Client: The target is a PemK/MazF family toxin from a type II toxin-antitoxin system of Lactobacillaceae, and the binder is an 81-residue miniprotein.

Target sequence: MRRIDVHQGDIIMIDAEPHAGHEMGGHDSEKGNIRRRYLVVSRHAYTKKSGLVIGLAITHNHITDDPFRFYVLDYASHTNGDALLFQMLSYDFIARHGKIIGHIKESTEFDNLLQQVRNIFSKE

Starting binder: NILEKIIKKIDKILEKLQKIKDKLEEQIYQLEKILKKNGGKNAKEIKAIIAILKIILKPIKEVMQILQEIVEELREIIANQ

Structure prediction before any mutation:
């Protein structure tokens, strides 16, 4: 039985795997590029059943007026960067040593982000 | 040592700004929900309140962004001795 208490809107830290092409990722786990912040967009029920979390990678910088970036400014988790819509990845939370480090507040902007995620898969 | 004291002072400011930011964002969210539900009743007044709250919120977020960057820089300096 998996007991993963990850919720939509959580800010998590996980081990990044090697990546290819347009994927963001780390190189060396011991040199400060080992773990990466993700903004969880999957529902708790999904993670509870699957053990997987779907999240958007969070950068270390903020670019204004980019419709595919969602600014995450959260002091409690020391998060200051953009969640990237185009870096949506599915990870095994436990296998990647996931840690919940924060949670964003409810906002129309987050509701809109979730709609953008849904729109990636909407019927043409 | 002195840098650690400066970081502690900035951290306290960031904690207060975070609380103000959270409160403003919650108020904006609730007002935006009311706009969607009420079909335009008092919409002009509600939109004006949201606009004012966003004007107040913007500089708070900008100051928080700058202070978090300063803290990161100071911590990097400490880590490098």
């Amino acid at each position: 039985m998996r007991r993963i208490d990850v919720h939509q809107g959580d800010i998590i830290m996980i081990d990044a795997e090697p990546h290819a092409g347009h994927e963001m990722g780390g190189h060396d786990s011991e040199k400060g590029n080992i773990r990466r912040r993700y903004l969880v967009v999957s529902r708790h029920a999904y993670t509870k059943k699957s053990g997987l979390v779907i999240g958007l990678a969070i950068t270390h910088n903020h670019i204004t007026d980019d419709p595919f970036r969602f600014y995450v400014l959260d002091y409690a988790s020391h998060t200051n960067g953009d969640a990237l819509l185009f870096q949506m990845l599915s990870y095994d939370f436990i296998a990647r040593h996931g840690k919940i480090i924060g949670h964003i507040k409810e906002s129309t902007e987050f509701d809109n982000l979730l709609q953008q995620v849904r729109n990636i898969f909407s019927k043409e | 040592n002195i840098l650690e004291k400066i970081i502690k002072k900035i951290d306290k400011i960031l904690e207060k700004l975070q609380k103000i930011k959270d409160k403003l964002e919650e108020q904006i969210y609730q007002l935006e929900k009311i706009l969607k539900k009420n079909g335009g009743k008092n919409a002009k007044e509600i939109k004006a309140i949201i606009a004012i709250l966003k004007i107040i919120l913007k500089p708070i977020k900008e100051v928080m962004q700058i202070l978090q960057e300063i803290v990161e820089e100071l911590r990097e300096i400490i880590a490098n001795q």

Where is the site?

Consultant: It spans two patches of the target: the strands and helical segment from Y71 to N80, and the loop and helix from K105 to D111. On the binder's first helix, D11, L14, E15 and Q18 gather around target Y75, K21 meets target L73, and D22, Y29 and E32 reach the second patch. Its second helix sets K61 and M64 against target L73, and Q65 against target Y71. All structures and binding effects here are computed, not measured.

Client: What happens with D11N, E15K and K21A together?

Consultant: Predicted binding is reduced. In the parent, meaning the best design so far, D11 hydrogen-bonds to target Y75, E15 rests against that ring, and K21 hydrogen-bonds to the backbone of target L73. The variant cannot be placed reliably, so its contacts are unknown and no single substitution can be blamed.

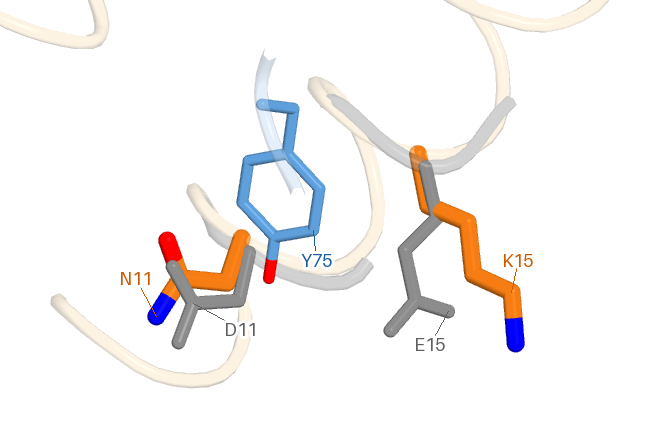
D11N and E15K near target Y75, with old side chains in gray, new ones in orange and target residues in blue. The close-ups each come from a single predicted structure, whose polar contacts are dashed; the description keeps to bonds found in a majority of the models.

Client: And E72D, on the second helix?

Consultant: Predicted binding is unchanged. Neither glutamate nor the shorter aspartate keeps a lasting contact with the target, and the starting design remains the parent.

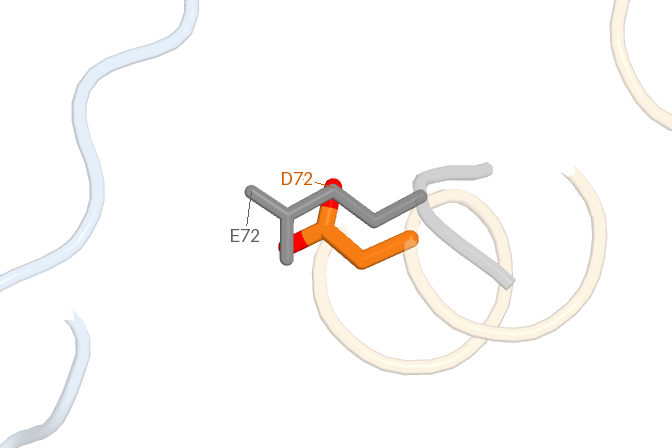
E72D, with no target residue near enough to draw.

Client: What about Q65N?

Consultant: It is predicted to bind about as well as the parent. The shorter amide trades contact with target Y71 for a hydrogen bond to target N80, and binder Q68 also bonds to N80. Gains and losses may cancel, and Q65 stays.

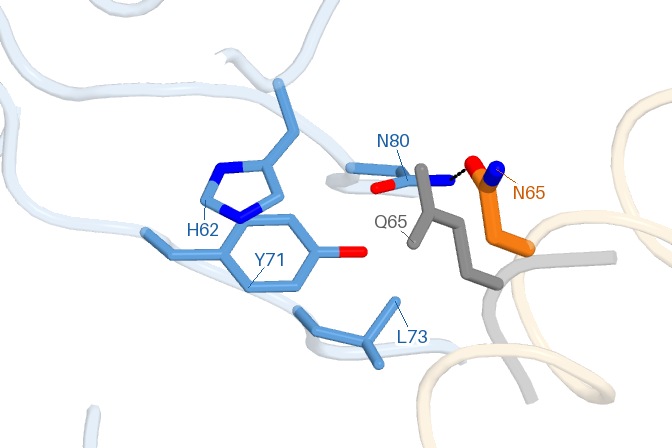
Q65N beside target H62, Y71, L73 and N80.

Client: How do D11M, Y29W and E69D fare?

Consultant: This variant is predicted to bind far more weakly and is set aside. In the parent, D11 and Y29 hydrogen-bond to target Y75 and D111 respectively, while E69 grazes target N80. Losing those polar groups or fitting in a bulky tryptophan could be costly, but there is no dependable model of the new complex to tell.

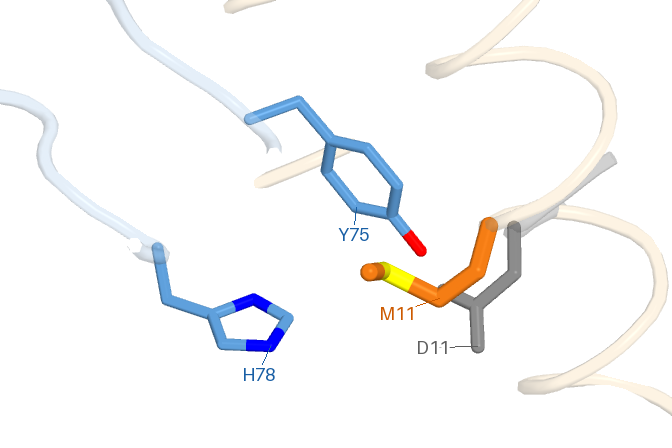
D11M near target Y75 and H78, with the variant laid onto the parent's pose.

Client: What does Q68F do?

Consultant: Predicted binding is improved. The glutamine, on the second helix, only skims the target, whereas phenylalanine settles against target L73, D74, Y75, H78 and N80. Binder K61 also gains contact with target Y71. The large nonpolar ring probably covers surface that the amide leaves loosely filled. Q68F is carried forward.

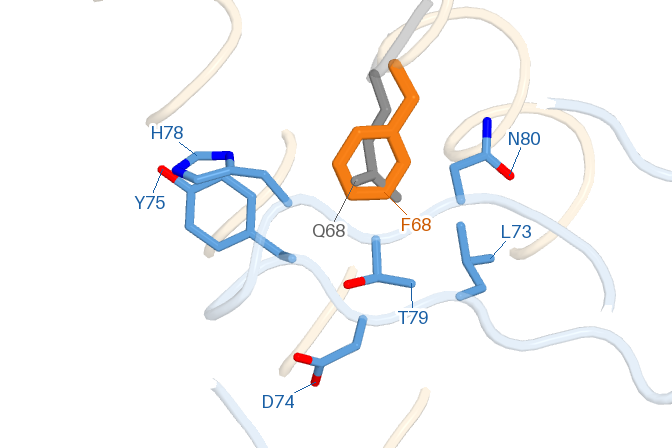
Q68F among target L73, D74, Y75, H78, T79 and N80.

Client: And E69F, next door?

Consultant: This leaves predicted binding about the same. The glutamate just brushes target N80, and the phenylalanine finds no stable partner. A ring seems to add little without a surface to lie on, so E69 stays.

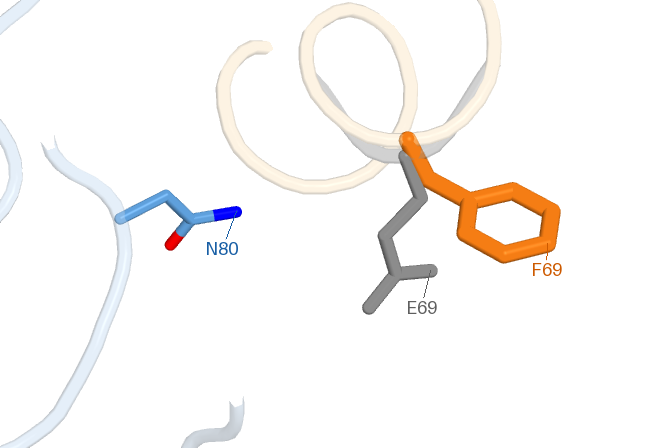
E69F near target N80.

Client: What about K21W?

Consultant: The variant is predicted to bind more weakly. Tryptophan still touches target L73 but loses the lysine's hydrogen bond to its backbone. Elsewhere, binder D11 loses a backbone hydrogen bond with target Y75, and binder K61 leaves target Y71. A flexible, amine-tipped side chain plausibly suits a strand's exposed backbone better than a rigid ring. K21 stays.

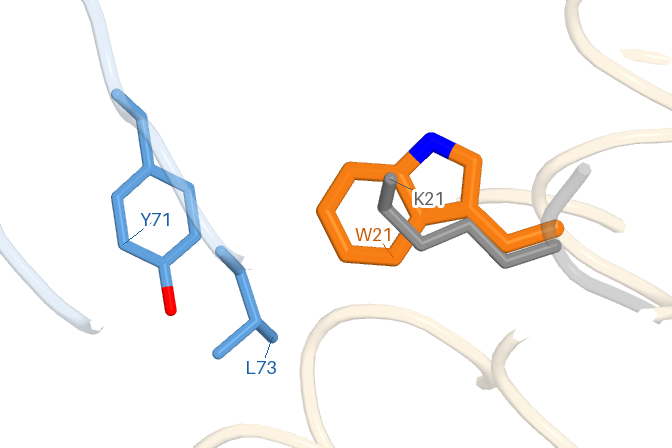
K21W beside target Y71 and L73.

Client: How about D11P, L14D and Q65S?

Consultant: Predicted binding is reduced, and the parent stands. P11 and D14 still lie against target Y75, and S65 gains a hydrogen bond to target N80, but the bond from position 11 is gone. Proline can disturb a helix, and aspartate is a poor substitute for leucine against an aromatic ring. Either might contribute.

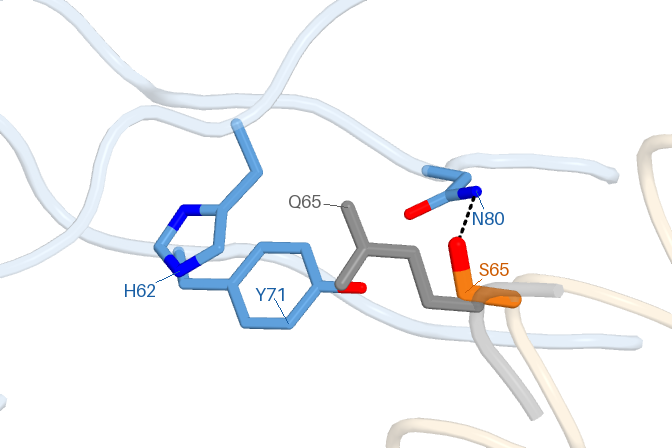
Q65S near target H62, Y71 and N80.

Client: What comes of Y29N?

Consultant: There is little change in predicted binding. Tyrosine lies along target E106, S107 and T108 and hydrogen-bonds to target D111, while asparagine keeps only the E106 contact. New salt bridges, from binder K33 to target E106 and binder K54 to target E109, may compensate. The parent keeps Y29.

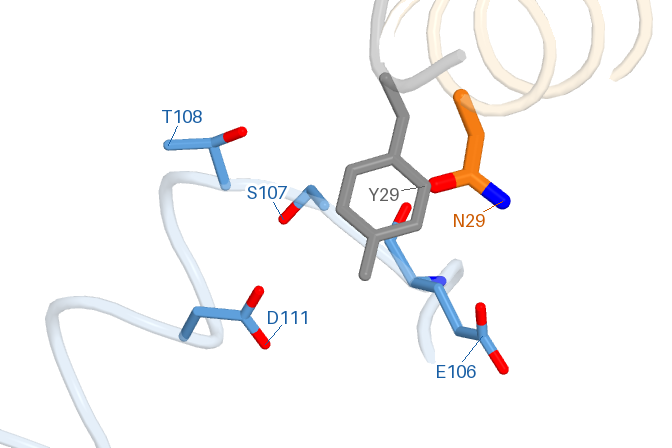
Y29N beside target E106, S107, T108 and D111.

Client: And K21A, E25T and M64R together?

Consultant: They give weaker predicted binding, so the set is dropped. A21 no longer reaches target L73, and binder K61 loses target Y71 and L73. R64 keeps the methionine's contact with L73 and adds a hydrogen bond to its backbone, while T25 lightly touches the target loop. These apparently do not make up for the losses.

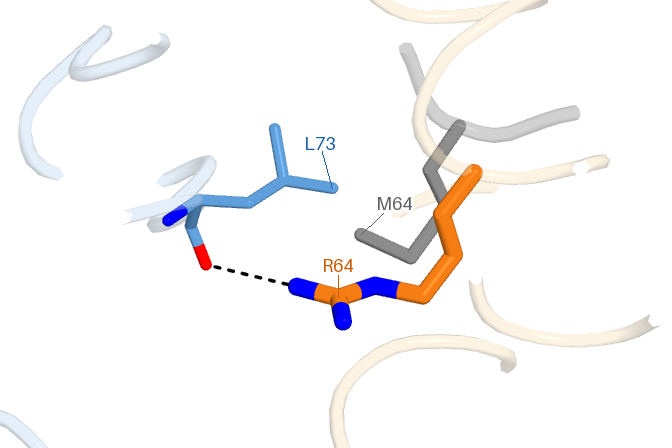
M64R beside target L73.

Client: What does E25T do alone?

Consultant: This variant is predicted to bind more tightly and becomes the parent. Glutamate grazes target K105, and threonine grazes K105, E106 and S107, so direct contacts explain little. Binder F68 adds contact with target T79. Removing a negative charge near the target's acidic E106 and E109 may help. The result also suggests that the previous loss comes from K21A, M64R or both.

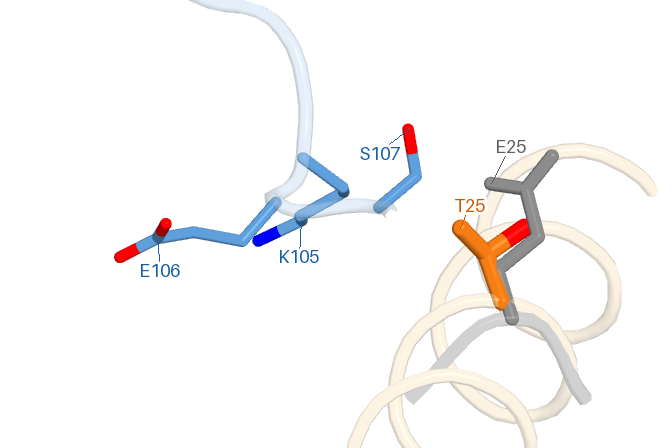
E25T near target K105, E106 and S107.

Client: And E15K alone?

Consultant: Predicted binding is unchanged. Both side chains lean on target Y75, which suggests that this contact depends little on charge. E15 stays.

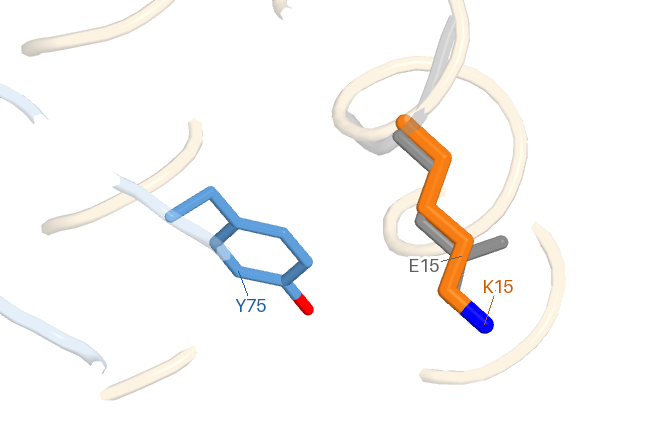
E15K beside target Y75.

Client: What about R75E, on the binder's second helix?

Consultant: It makes no real difference to predicted binding and is not kept. The arginine has only a glancing contact with target Y75, and glutamate has no persistent one, so there seems little to lose.

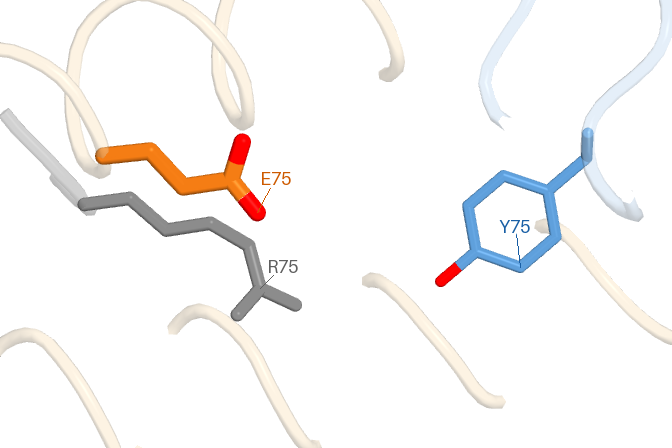
Binder R75E near target Y75.

Client: How do D11A, Q65R and F68M fare?

Consultant: Predicted binding is improved, and all three pass into the parent. Where Q65 hardly meets the target, the longer R65 lies against target Y71 and makes a backbone hydrogen bond with target N80. M68 holds target Y75, H78 and N80 but gives up L73 and T79, and A11 loses the hydrogen bond to target Y75. The arginine's contacts are a plausible source of the gain, but no variant isolates its effect.

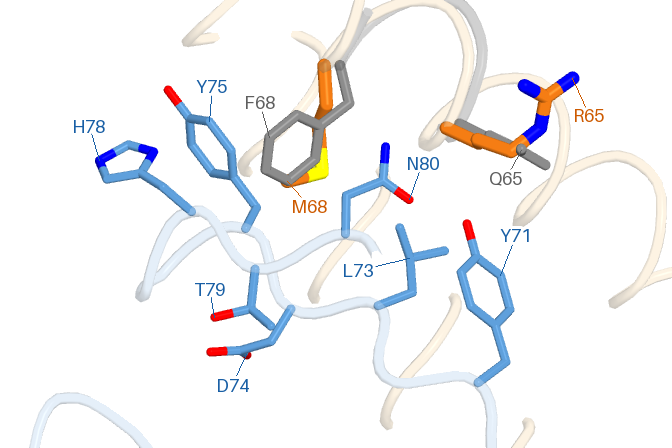
F68M and Q65R among target Y71, L73, Y75, H78 and N80.

Client: What about E15K, K21A and M68F?

Consultant: The combination is predicted to bind more weakly and is discarded. K15 stays on target Y75, and F68 regains target T79. However, A21 loses target L73, and binder R65 loses its bond with target N80. Those missing hydrogen bonds may outweigh the ring's extra contact.

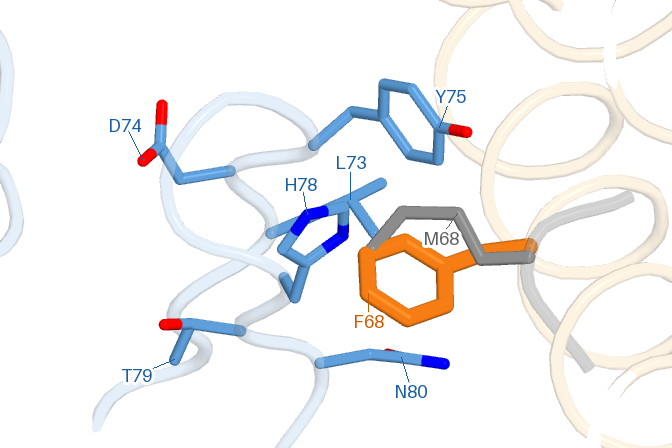
M68F among target L73, D74, Y75, H78, T79 and N80.

Client: And Y29D, K61Q and M64R?

Consultant: Predicted binding is sharply reduced, so the parent stands. Its Y29 covers target E106 to T108 and D111, while its K61 and M64 both rest on target L73. The variant has no trustworthy placement. An aspartate facing an acidic patch could be repelled, and the other substitutions could spoil the packing on L73, but both ideas are conjecture.

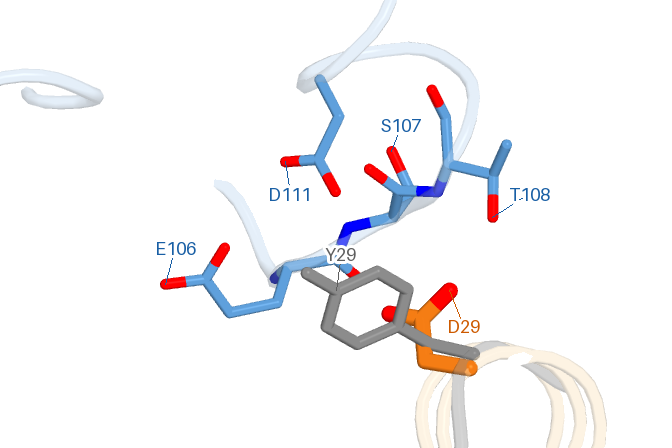
Y29D near target E106, S107, T108 and D111, with the variant laid onto the parent's pose.

Client: What does Q18R do?

Consultant: It is predicted to bind far more weakly. From the first helix, glutamine hydrogen-bonds to target D74 and the backbone of target Y75, and also lies against Y75. Arginine keeps none of this. An amide can both donate and accept hydrogen bonds, whereas arginine's side chain only donates and is probably too long here. Q18 stays.

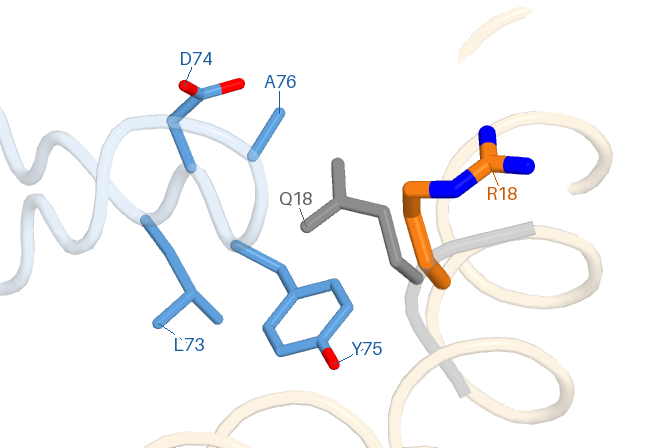
Q18R beside target L73, D74, Y75 and A76.

Client: What about K21A by itself?

Consultant: Predicted binding is reduced, and K21 is retained. Alanine cannot make the bond to the backbone of target L73. Binder Q18 also loses its bond to target D74, and binder K61 and R65 come away from target Y71, so the lysine may steady its neighbours. This fits the weaker predictions for every combination containing K21A.

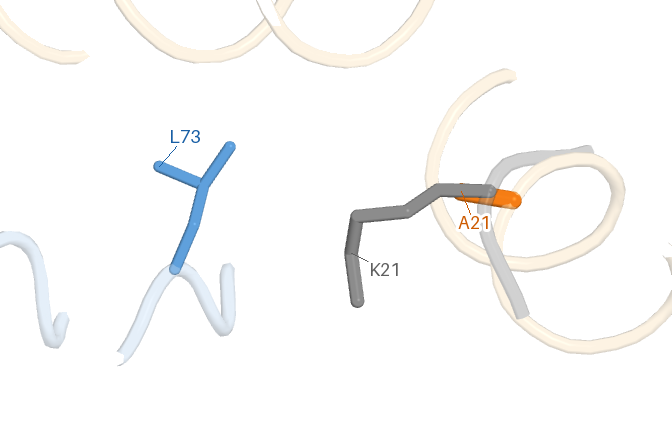
K21A beside target L73.

Client: And E72D in the present parent?

Consultant: Once more, predicted binding is unchanged. Neither acid engages the target consistently, and E72 stays.

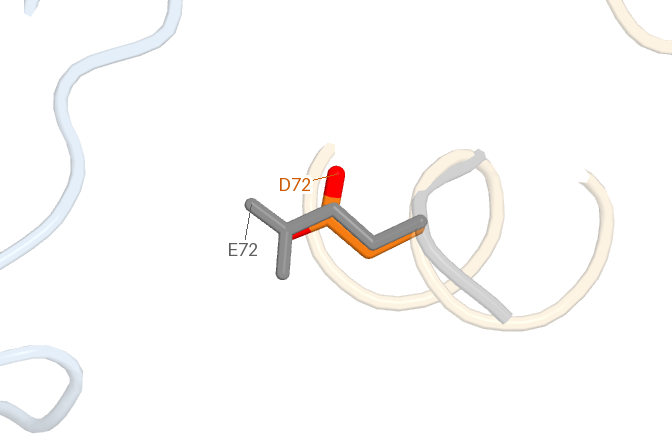
E72D, with no target residue close enough to show.

Client: Which design is best overall?

Consultant: The one carrying D11A, E25T, Q65R and Q68M relative to the start. It is predicted to bind far more tightly than the starting binder, and its interface is modelled with confidence.

Final binder: NILEKIIKKIAKILEKLQKIKDKLTEQIYQLEKILKKNGGKNAKEIKAIIAILKIILKPIKEVMRILMEIVEELREIIANQ

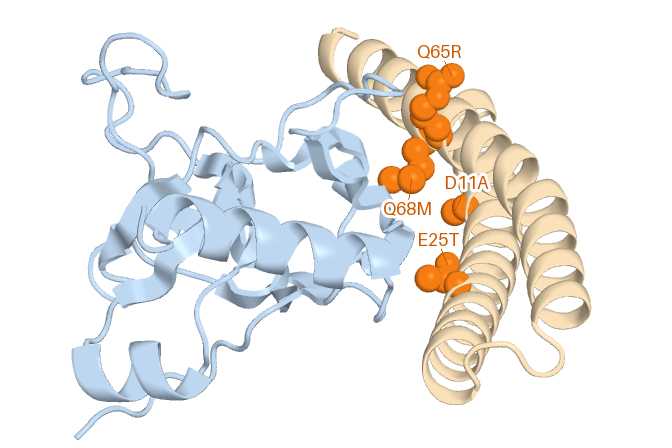
The whole final complex, with the target in pale blue, the binder in pale orange and side chains that differ from the start as orange spheres.

Client: So what does this target want from a binder?

Consultant: The predictions favor hydrogen bonds to the target's backbone at L73 and Y75, surrounded by close packing. The clearest preferences on the binder are glutamine at 18 and lysine at 21. Position 68 favors a sizeable nonpolar side chain, phenylalanine or methionine, against target Y75, H78 and N80. Binder L14, K61, M64 and R65 complete the packing on target Y75, L73 and Y71, though the evidence for them comes from combined substitutions.

At the acidic second patch, the predictions favor threonine over glutamate at binder position 25, and accept tyrosine or asparagine at 29. Binder positions 15, 69, 72 and 75 tolerate the substitutions tried. The predictions argue against arginine at 18 and alanine or tryptophan at 21. Less certainly, because they appear only in combinations, they also discourage proline at 11, aspartate at 14 or 29, and arginine at 64.